Changing a nanobody against a pentapeptide repeat protein

The starting design is a nanobody that sits against the loops of its target, a Pirellulaceae protein with eight pentapeptide repeats. All complexes here are computer models, and all binding outcomes are predictions drawn from them.

Target: MHSSITMQNSADNMDVVAQDQTFTDCIAEGSHFEGATLTRVTFTRCDLYWASFFMALLADVTFDQCDLRGSDFKDATMRYCRFLNCDIGTDAIGGQTEFGDNDLSTVQFINCRGR

Starting design: QVQLQESGGGLVQAGGSLRLSCAASERTLNTHNMGWFRQGPGKEREFAAAINRDEVRTYYADSVKGRFTISRDNDKNTVYLQMNSLKPDDTAVYYCAAYVRTYNPRLDVVIEKLYWGQGTQVTVSS

Modelled complex:
């Protein structure tokens, strides 16, 4: 689709195709990555609270020290992804990080709240 | 300083419907995730429904899924809970809640606060 990710609150990254990018210390709560194709992308210390990766393709994506409470990974294809030191637990208003029926066999969770 | 006021509670027969409203007084609801909680007689307050500020994503407790619908009208600063197919077990005080997150760039921290309304009684007769 297009090759540029915008890291802002509620940003529209629907159907974006991106690879080999690193985002650090970004505030992007509620950002839309529905249908995105991300390859070798790293998010470090990013606020992705209630962000959506619904139906995304995530290959070798790393979330390191991210707030992912309430985020949506339903129907995403996730291969060799890592969640390191992330918050994927339930928030105070009842939002939950959801993986649905995803195949998580190649996904690592290390030091994550909610795992 | 978000102030929330619920309305729309009352007595209804089992199988009936009610629509609850929650109006905010100070800020537009489009900047906060909103939710409904309820507390039945002798029970702890429990989550019922939540909606994000963009109106796209919702979450429901299993006990209300398919029967309750949360929505919001940001132009009116109001969140709603449409409750259908009501059961006696739905009898509770229903509380509106707003979850406010404020990023302080000077301190590099997110400050989070949960604001509650006063509650509105829903009673479902058998």
């Amino acid at each position: 689709m297009h090759s540029s990710i915008t890291m802002q609150n509620s940003a529209d990254n629907m159907d974006v195709v991106a690879q080999d990018q690193t985002f650090t210390d970004c505030i992007a709560e509620g950002s839309h990555f529905e249908g995105a194709t991300l390859t070798r992308v790293t998010f470090t210390r990013c606020d992705l609270y209630w962000a959506s990766f619904f139906m995304a393709l995530l290959a070798d994506v790393t979330f390191d020290q991210c707030d992912l409470r309430g985020s949506d990974f339903k129907d995403a294809t996730m291969r060799y992804c890592r969640f390191l030191n992330c918050d994927i637990g339930t928030d105070a208003i009842g939002g939950q990080t959801e993986f649905g029926d995803n195949d998580l066999s190649t996904v690592q969770f290390i030091n994550c709240r909610g795992r | 300083q978000v102030q929330l006021q619920e309305s729309g509670g009352g007595l209804v027969q089992a199988g009936g419907s009610l629509r609850l409203s929650c109006a905010a007084s100070e800020r537009t609801l489009n900047t906060h995730n909103m939710g409904w909680f309820r507390q039945g007689p002798g029970k702890e307050r429990e989550f019922a429904a939540a909606i994000n500020r963009d109106e796209v994503r919702t979450y429901y407790a299993d006990s209300v899924k398919g029967r309750f619908t949360i929505s919001r009208d940001n132009d009116k600063n109001t969140v709603y809970l449409q409750m259908n197919s009501l059961k006696p077990d739905d009898t509770a005080v229903y509380y509106c809640a707003a979850y406010v997150r404020t990023y302080n760039p000077r301190l590099d921290v997110v400050i989070e606060k949960l604001y509650w309304g006063q509650g509105t009684q829903v009673t479902v007769s058998s």

Numbering is sequential along each chain, not an antibody scheme. The binder's CDR2 loop lies over target Trp50, its framework residues Phe37 and Phe47 meet target Ile93, and CDR3 reaches a charged patch of target Glu29, Asp47, Asp67 and Arg69. Each design changes the baseline, the best binder so far.

Binder Tyr99 rests against target Tyr49, Asp91, Ala92 and Ile93 and hydrogen-bonds to Arg69. Is binding diminished by Y99M?

Prediction: No, it is enhanced, and this becomes the baseline. Met99 keeps only the Ala92 and Ile93 contacts. A flexible, nonpolar chain may fit this hydrophobic spot better than a rigid ring.

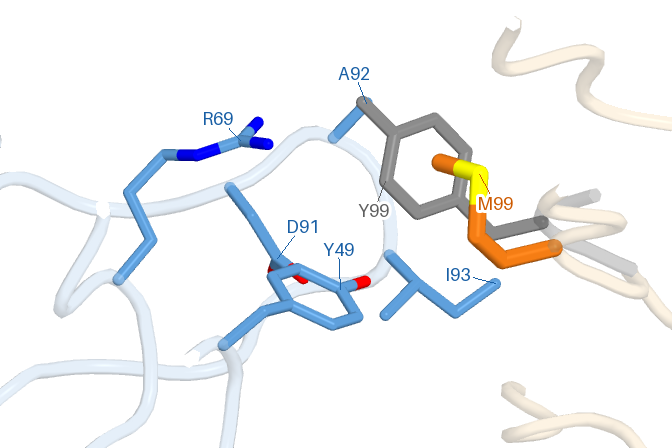
Y99M near target Tyr49, Arg69, Ala92 and Ile93, with the old side chain gray, the new one orange and target residues blue. In every panel, a dashed line is a polar contact in that particular model; a bond that most other predictions lack is treated as absent in the text.

Binder Asn30, in CDR1, has no lasting target contact. Is N30S an upgrade or a downgrade?

Prediction: A sideways move, so the baseline stays. Ser30 is equally uninvolved, although binder Leu114 now touches target Ala92.

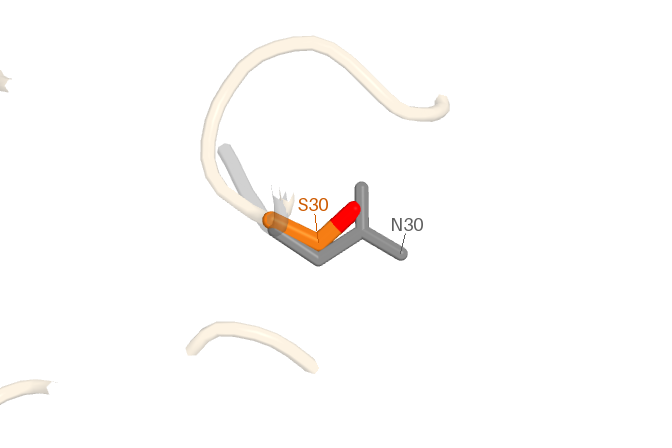
N30S, with no target residue close enough to draw.

Binder Met99 lies against target Ala92 and Ile93. Does M99P make a weaker binder?

Prediction: Yes, much weaker. Pro99 retains Ile93 but loses Ala92. Its short ring probably cannot fill methionine's space and may distort the CDR3 backbone.

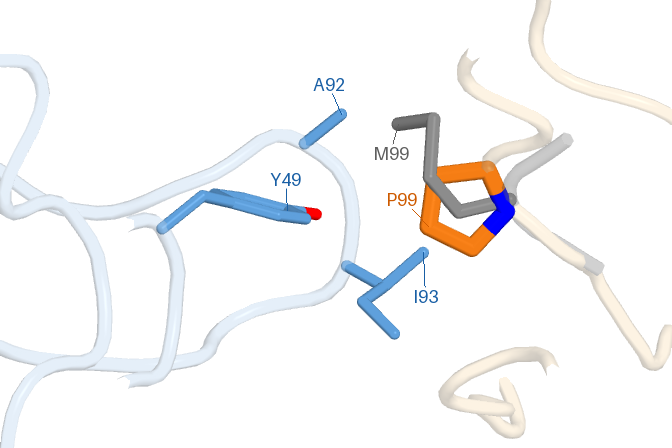
M99P near target Tyr49, Ala92 and Ile93.

Binder Arg53 hydrogen-bonds to target Ser10 and the Glu29 backbone and forms a salt bridge with Glu29. Binder Arg57 touches target Trp50, bonds to the Trp50 and Gly70 backbone, and pairs with Asp72. Would R53Y/R57K make binding worse or better?

Prediction: Neither, and the baseline stands. Tyr53 keeps the hydrogen bonds but trades the salt bridge for packing. Lys57 loses the backbone bonds and adds a salt bridge to target Glu98, though near positive Lys74. Gains and losses may cancel.

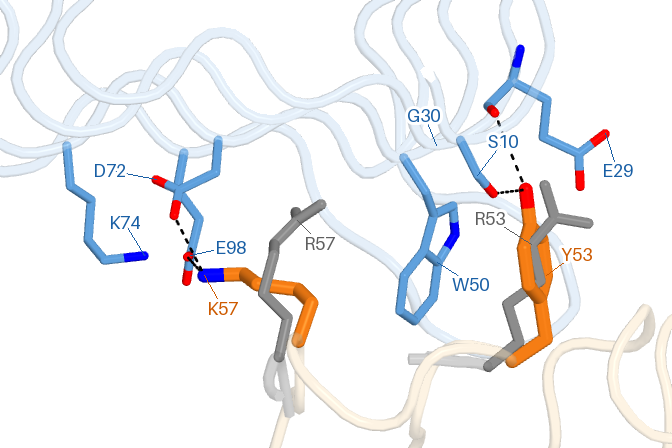
R53Y/R57K near target Ser10, Glu29, Trp50, Asp72 and Glu98.

Binder Gly35 just grazes target Ile93. Is G35H better, worse or the same as the baseline?

Prediction: Far worse. No reliable binding arrangement emerges. Glycine has no side chain, so it likely leaves room for Ile93 that histidine takes away.

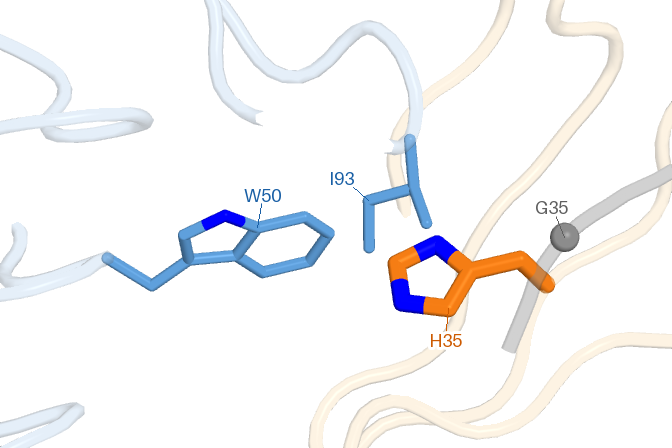
G35H near target Trp50 and Ile93.

Binder Ala97 also brushes target Ile93. Is binding diminished by A97G?

Prediction: No, it is about the same, and the baseline stays. Gly97 still skims Ile93, while binder Phe47 loses that contact and Leu114 meets target Ala92. The methyl group seems to contribute little.

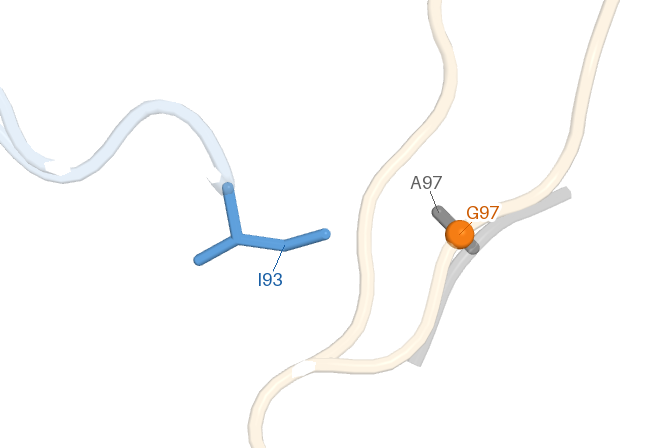
A97G near target Ile93.

Binder Asn52 leans on target Trp50, while binder Glu55 makes no consistent contact. Is N52S/E55G an upgrade or a downgrade?

Prediction: An upgrade, and both changes enter the baseline. Ser52 still meets Trp50 and Gly55 stays clear, so the contacts do not explain the gain. A smaller residue beside the ring or an easier CDR2 turn could help, but neither change is tested alone.

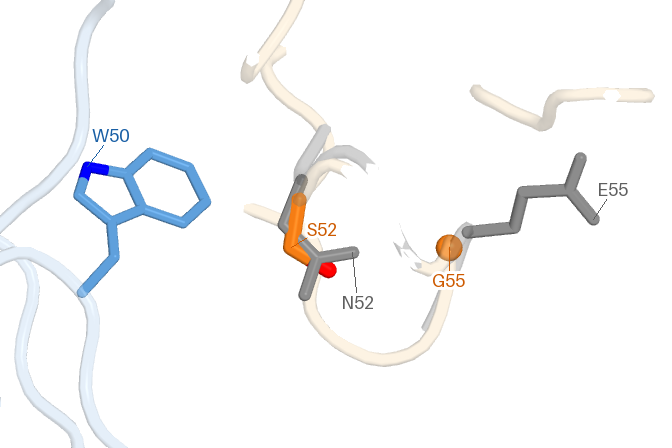
N52S/E55G near target Trp50.

Binder Ile111, in CDR3, has no steady hold on the target. Does I111T make a weaker binder?

Prediction: No, binding is essentially unchanged, as is the baseline. Thr111 makes no regular contact either, which probably explains the tolerance.

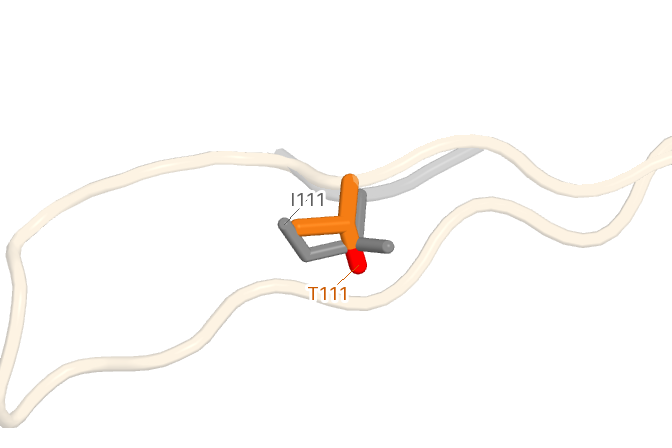
I111T, with no target residue within drawing range.

Binder Ser52 touches target Trp50, and binder Tyr103 rests on target Ile27. Would S52N/Y103D make binding worse or better?

Prediction: Worse. Both contacts survive, but Asp103 brings negative charge near target Glu29 and Asp47. Repulsion is plausible, though the return to Asn52 may also cost something.

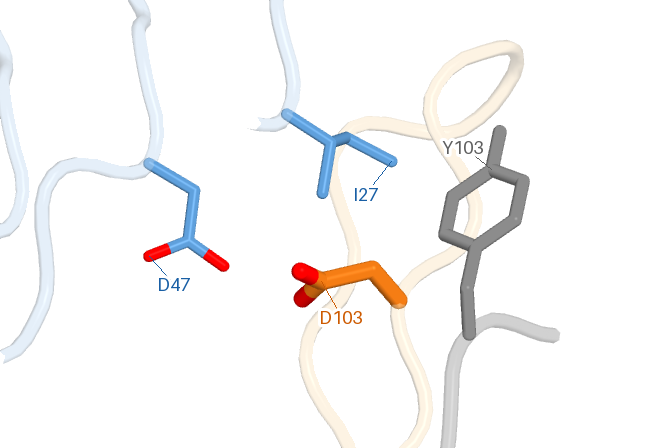
Y103D near target Ile27 and Asp47.

Binder Glu112 forms a salt bridge with target Arg69 while lying near negative Asp67. Is E112L better, worse or the same?

Prediction: Far worse, with no dependable model of the complex. Leucine cannot pair with Arg69, which suggests that the salt bridge outweighs any repulsion from Asp67.

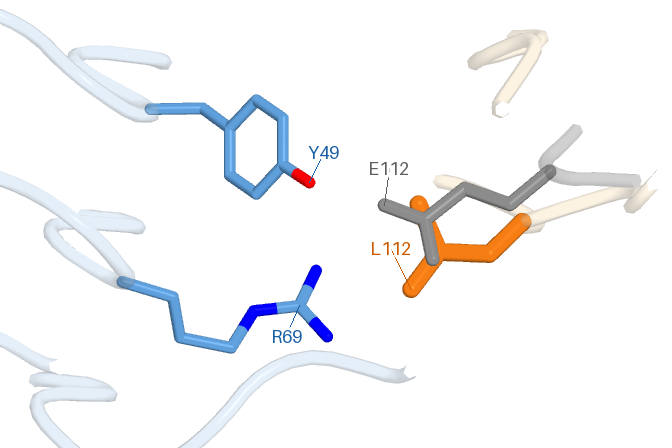
E112L near target Tyr49 and Arg69.

Binder Leu114 sits against target Ala92. Is binding diminished by L114S?

Prediction: Yes, greatly. Ser114 makes no lasting contact. Small and polar, it probably leaves this nonpolar spot uncovered.

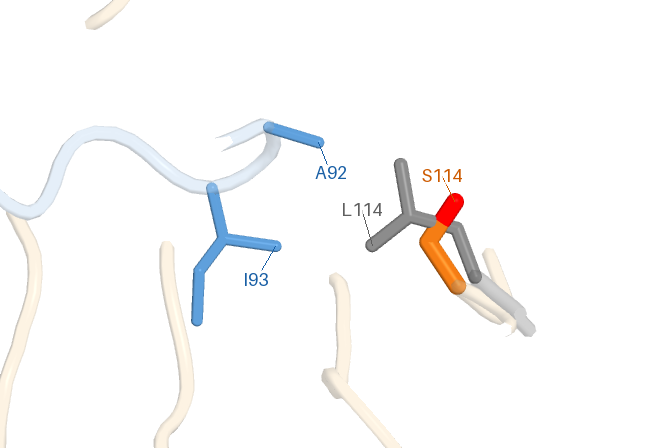
L114S near target Ala92 and Ile93.

Binder Asn33 touches target Trp50. Binder Tyr59 lies across target Trp50, Gly95, Gln96 and Glu98, hydrogen-bonding to the Gly70 and Gln96 backbone. Is N33Q/Y59R an upgrade or a downgrade?

Prediction: A downgrade. Gln33 adds a hydrogen bond to target Glu29 and packing on Tyr49. Arg59 gains a salt bridge to target Glu98 and a bond to the Ser71 backbone, but loses packing on Gly95 and Gln96 and approaches positive Lys74. The new polar contacts may not repay the lost ring, though either change could be responsible.

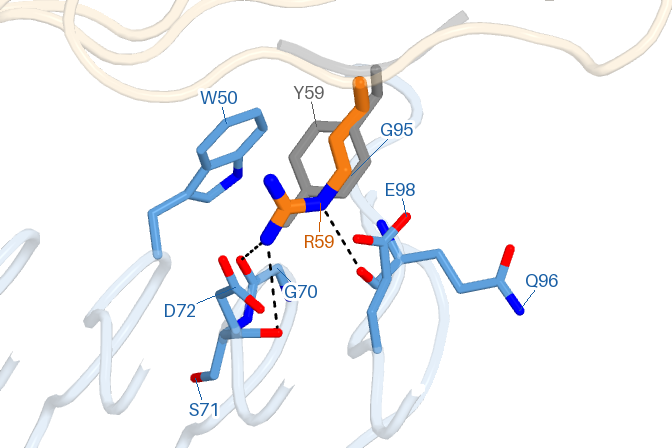
Y59R near target Trp50, Gly70, Gly95, Gln96 and Glu98.

Binder Ser52 sits beside target Trp50. Does S52R make a weaker binder?

Prediction: Yes, weaker. Arg52 hydrogen-bonds to the Trp50 backbone, but binder Arg57 loses its bonds to the target's Trp50 and Gly70 backbone and shifts toward Glu98 and Lys74. The long newcomer appears to displace a well-placed neighbor.

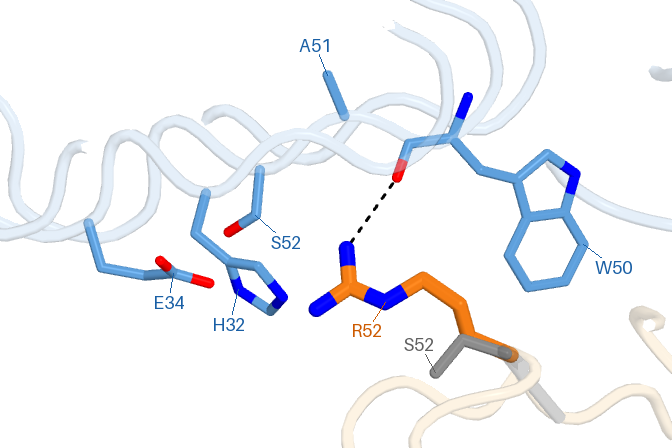
S52R near target His32, Glu34 and Trp50.

Binder Ala50 and Ser52 both contact target Trp50. Would A50G/S52T make binding worse or better?

Prediction: Much worse. Thr52 stays on Trp50, but Gly50 loses it and only grazes target Ile93. A gap left by the missing methyl, crowding by branched threonine, or both could be the cause.

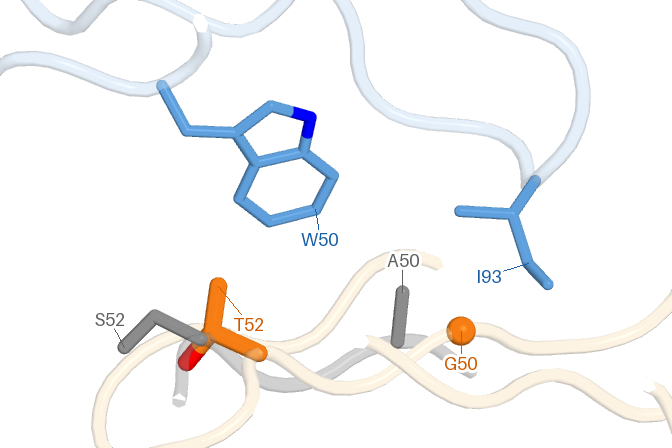
A50G/S52T near target Trp50 and Ile93.

Binder Arg57 bonds to the target's Trp50 and Gly70 backbone and pairs with Asp72. Binder Arg101 touches target Tyr49 and forms salt bridges with Glu29, Asp47 and Asp67, near positive Arg69. Is R57I/R101A better, worse or the same?

Prediction: Far worse, and the binder's placement becomes uncertain. Neither nonpolar replacement can pair with these acids, a likely cause, although the two losses cannot be separated.

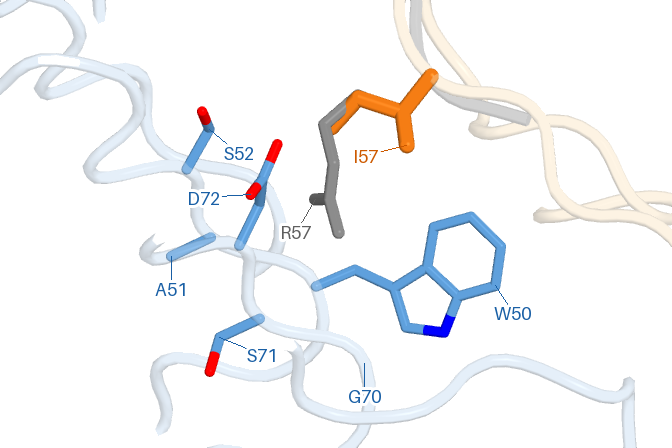
R57I, overlaid on the baseline's pose, near target Trp50, Gly70 and Asp72.

Binder Arg53 bonds to target Ser10 and pairs with Glu29, and binder Tyr103 touches target Ile27. Is binding diminished by R53K/Y103N?

Prediction: No, it is about level, and the baseline holds. Lys53 keeps the salt bridge without the Ser10 bond, and Asn103 still meets Ile27. Neither that bond nor the aromatic ring appears essential.

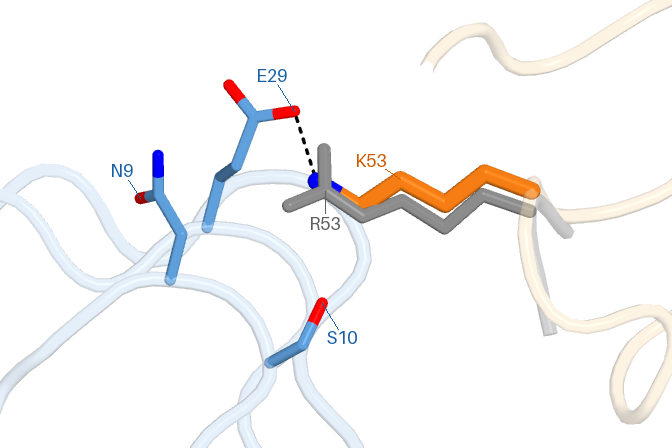
R53K near target Asn9, Ser10 and Glu29.

Binder Gly35 lightly touches target Ile93, and binder Leu114 contacts target Ala92. Is G35P/L114K an upgrade or a downgrade?

Prediction: A large downgrade, with no trustworthy placement on the target. Proline may crowd Ile93 or strain the binder's strand, and lysine brings charge to a nonpolar spot. Either could suffice.

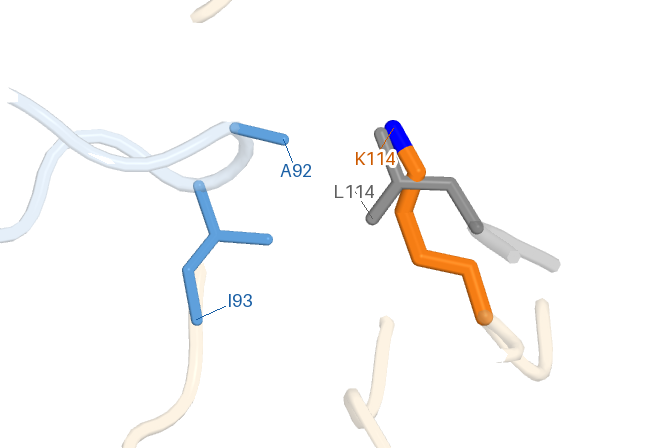
L114K near target Ala92 and Ile93.

The best design overall carries N52S/E55G/Y99M. It is predicted to bind far better than the start, with a confidently modeled interface.

Final design: QVQLQESGGGLVQAGGSLRLSCAASERTLNTHNMGWFRQGPGKEREFAAAISRDGVRTYYADSVKGRFTISRDNDKNTVYLQMNSLKPDDTAVYYCAAMVRTYNPRLDVVIEKLYWGQGTQVTVSS

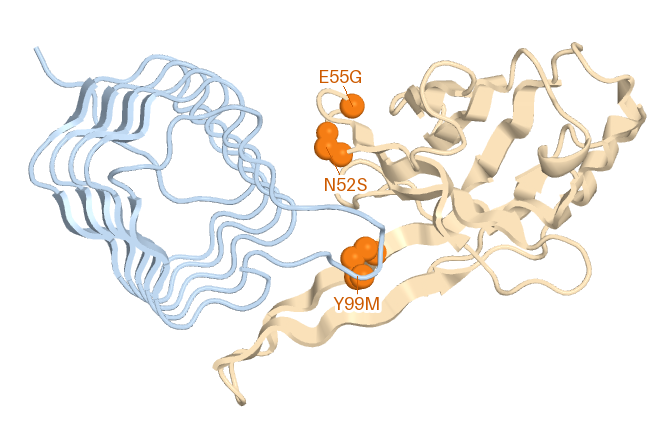
The final complex, with the target pale blue, the binder pale orange and the changed side chains as orange spheres.

The predictions favor a close, nonpolar fit around target Ala92 and Ile93, supplied by binder Met99, Leu114, Phe37 and Phe47, with Gly35 leaving room. Around target Trp50, they favor small binder residues, Ala50 and Ser52, alongside Asn33 and aromatic Tyr59, with Gly55 nearby. Much of that support comes from paired changes.

They also favor complementary charges: binder Arg101 at target Glu29, Asp47 and Asp67, a positive binder residue 57 at target Asp72, and binder Glu112 at target Arg69. Binder positions 30, 97 and 111 tolerate the modest changes tried, and 53 and 103 show some latitude.

The models argue against bulk at binder positions 35 and 52, proline at 99, a small or charged residue at 114, removal of the charges at 112 or at 57 and 101 together, and probably an acid at 103. Extra contacts alone do not ensure better predicted binding, so fit and charge appear to be the better guides.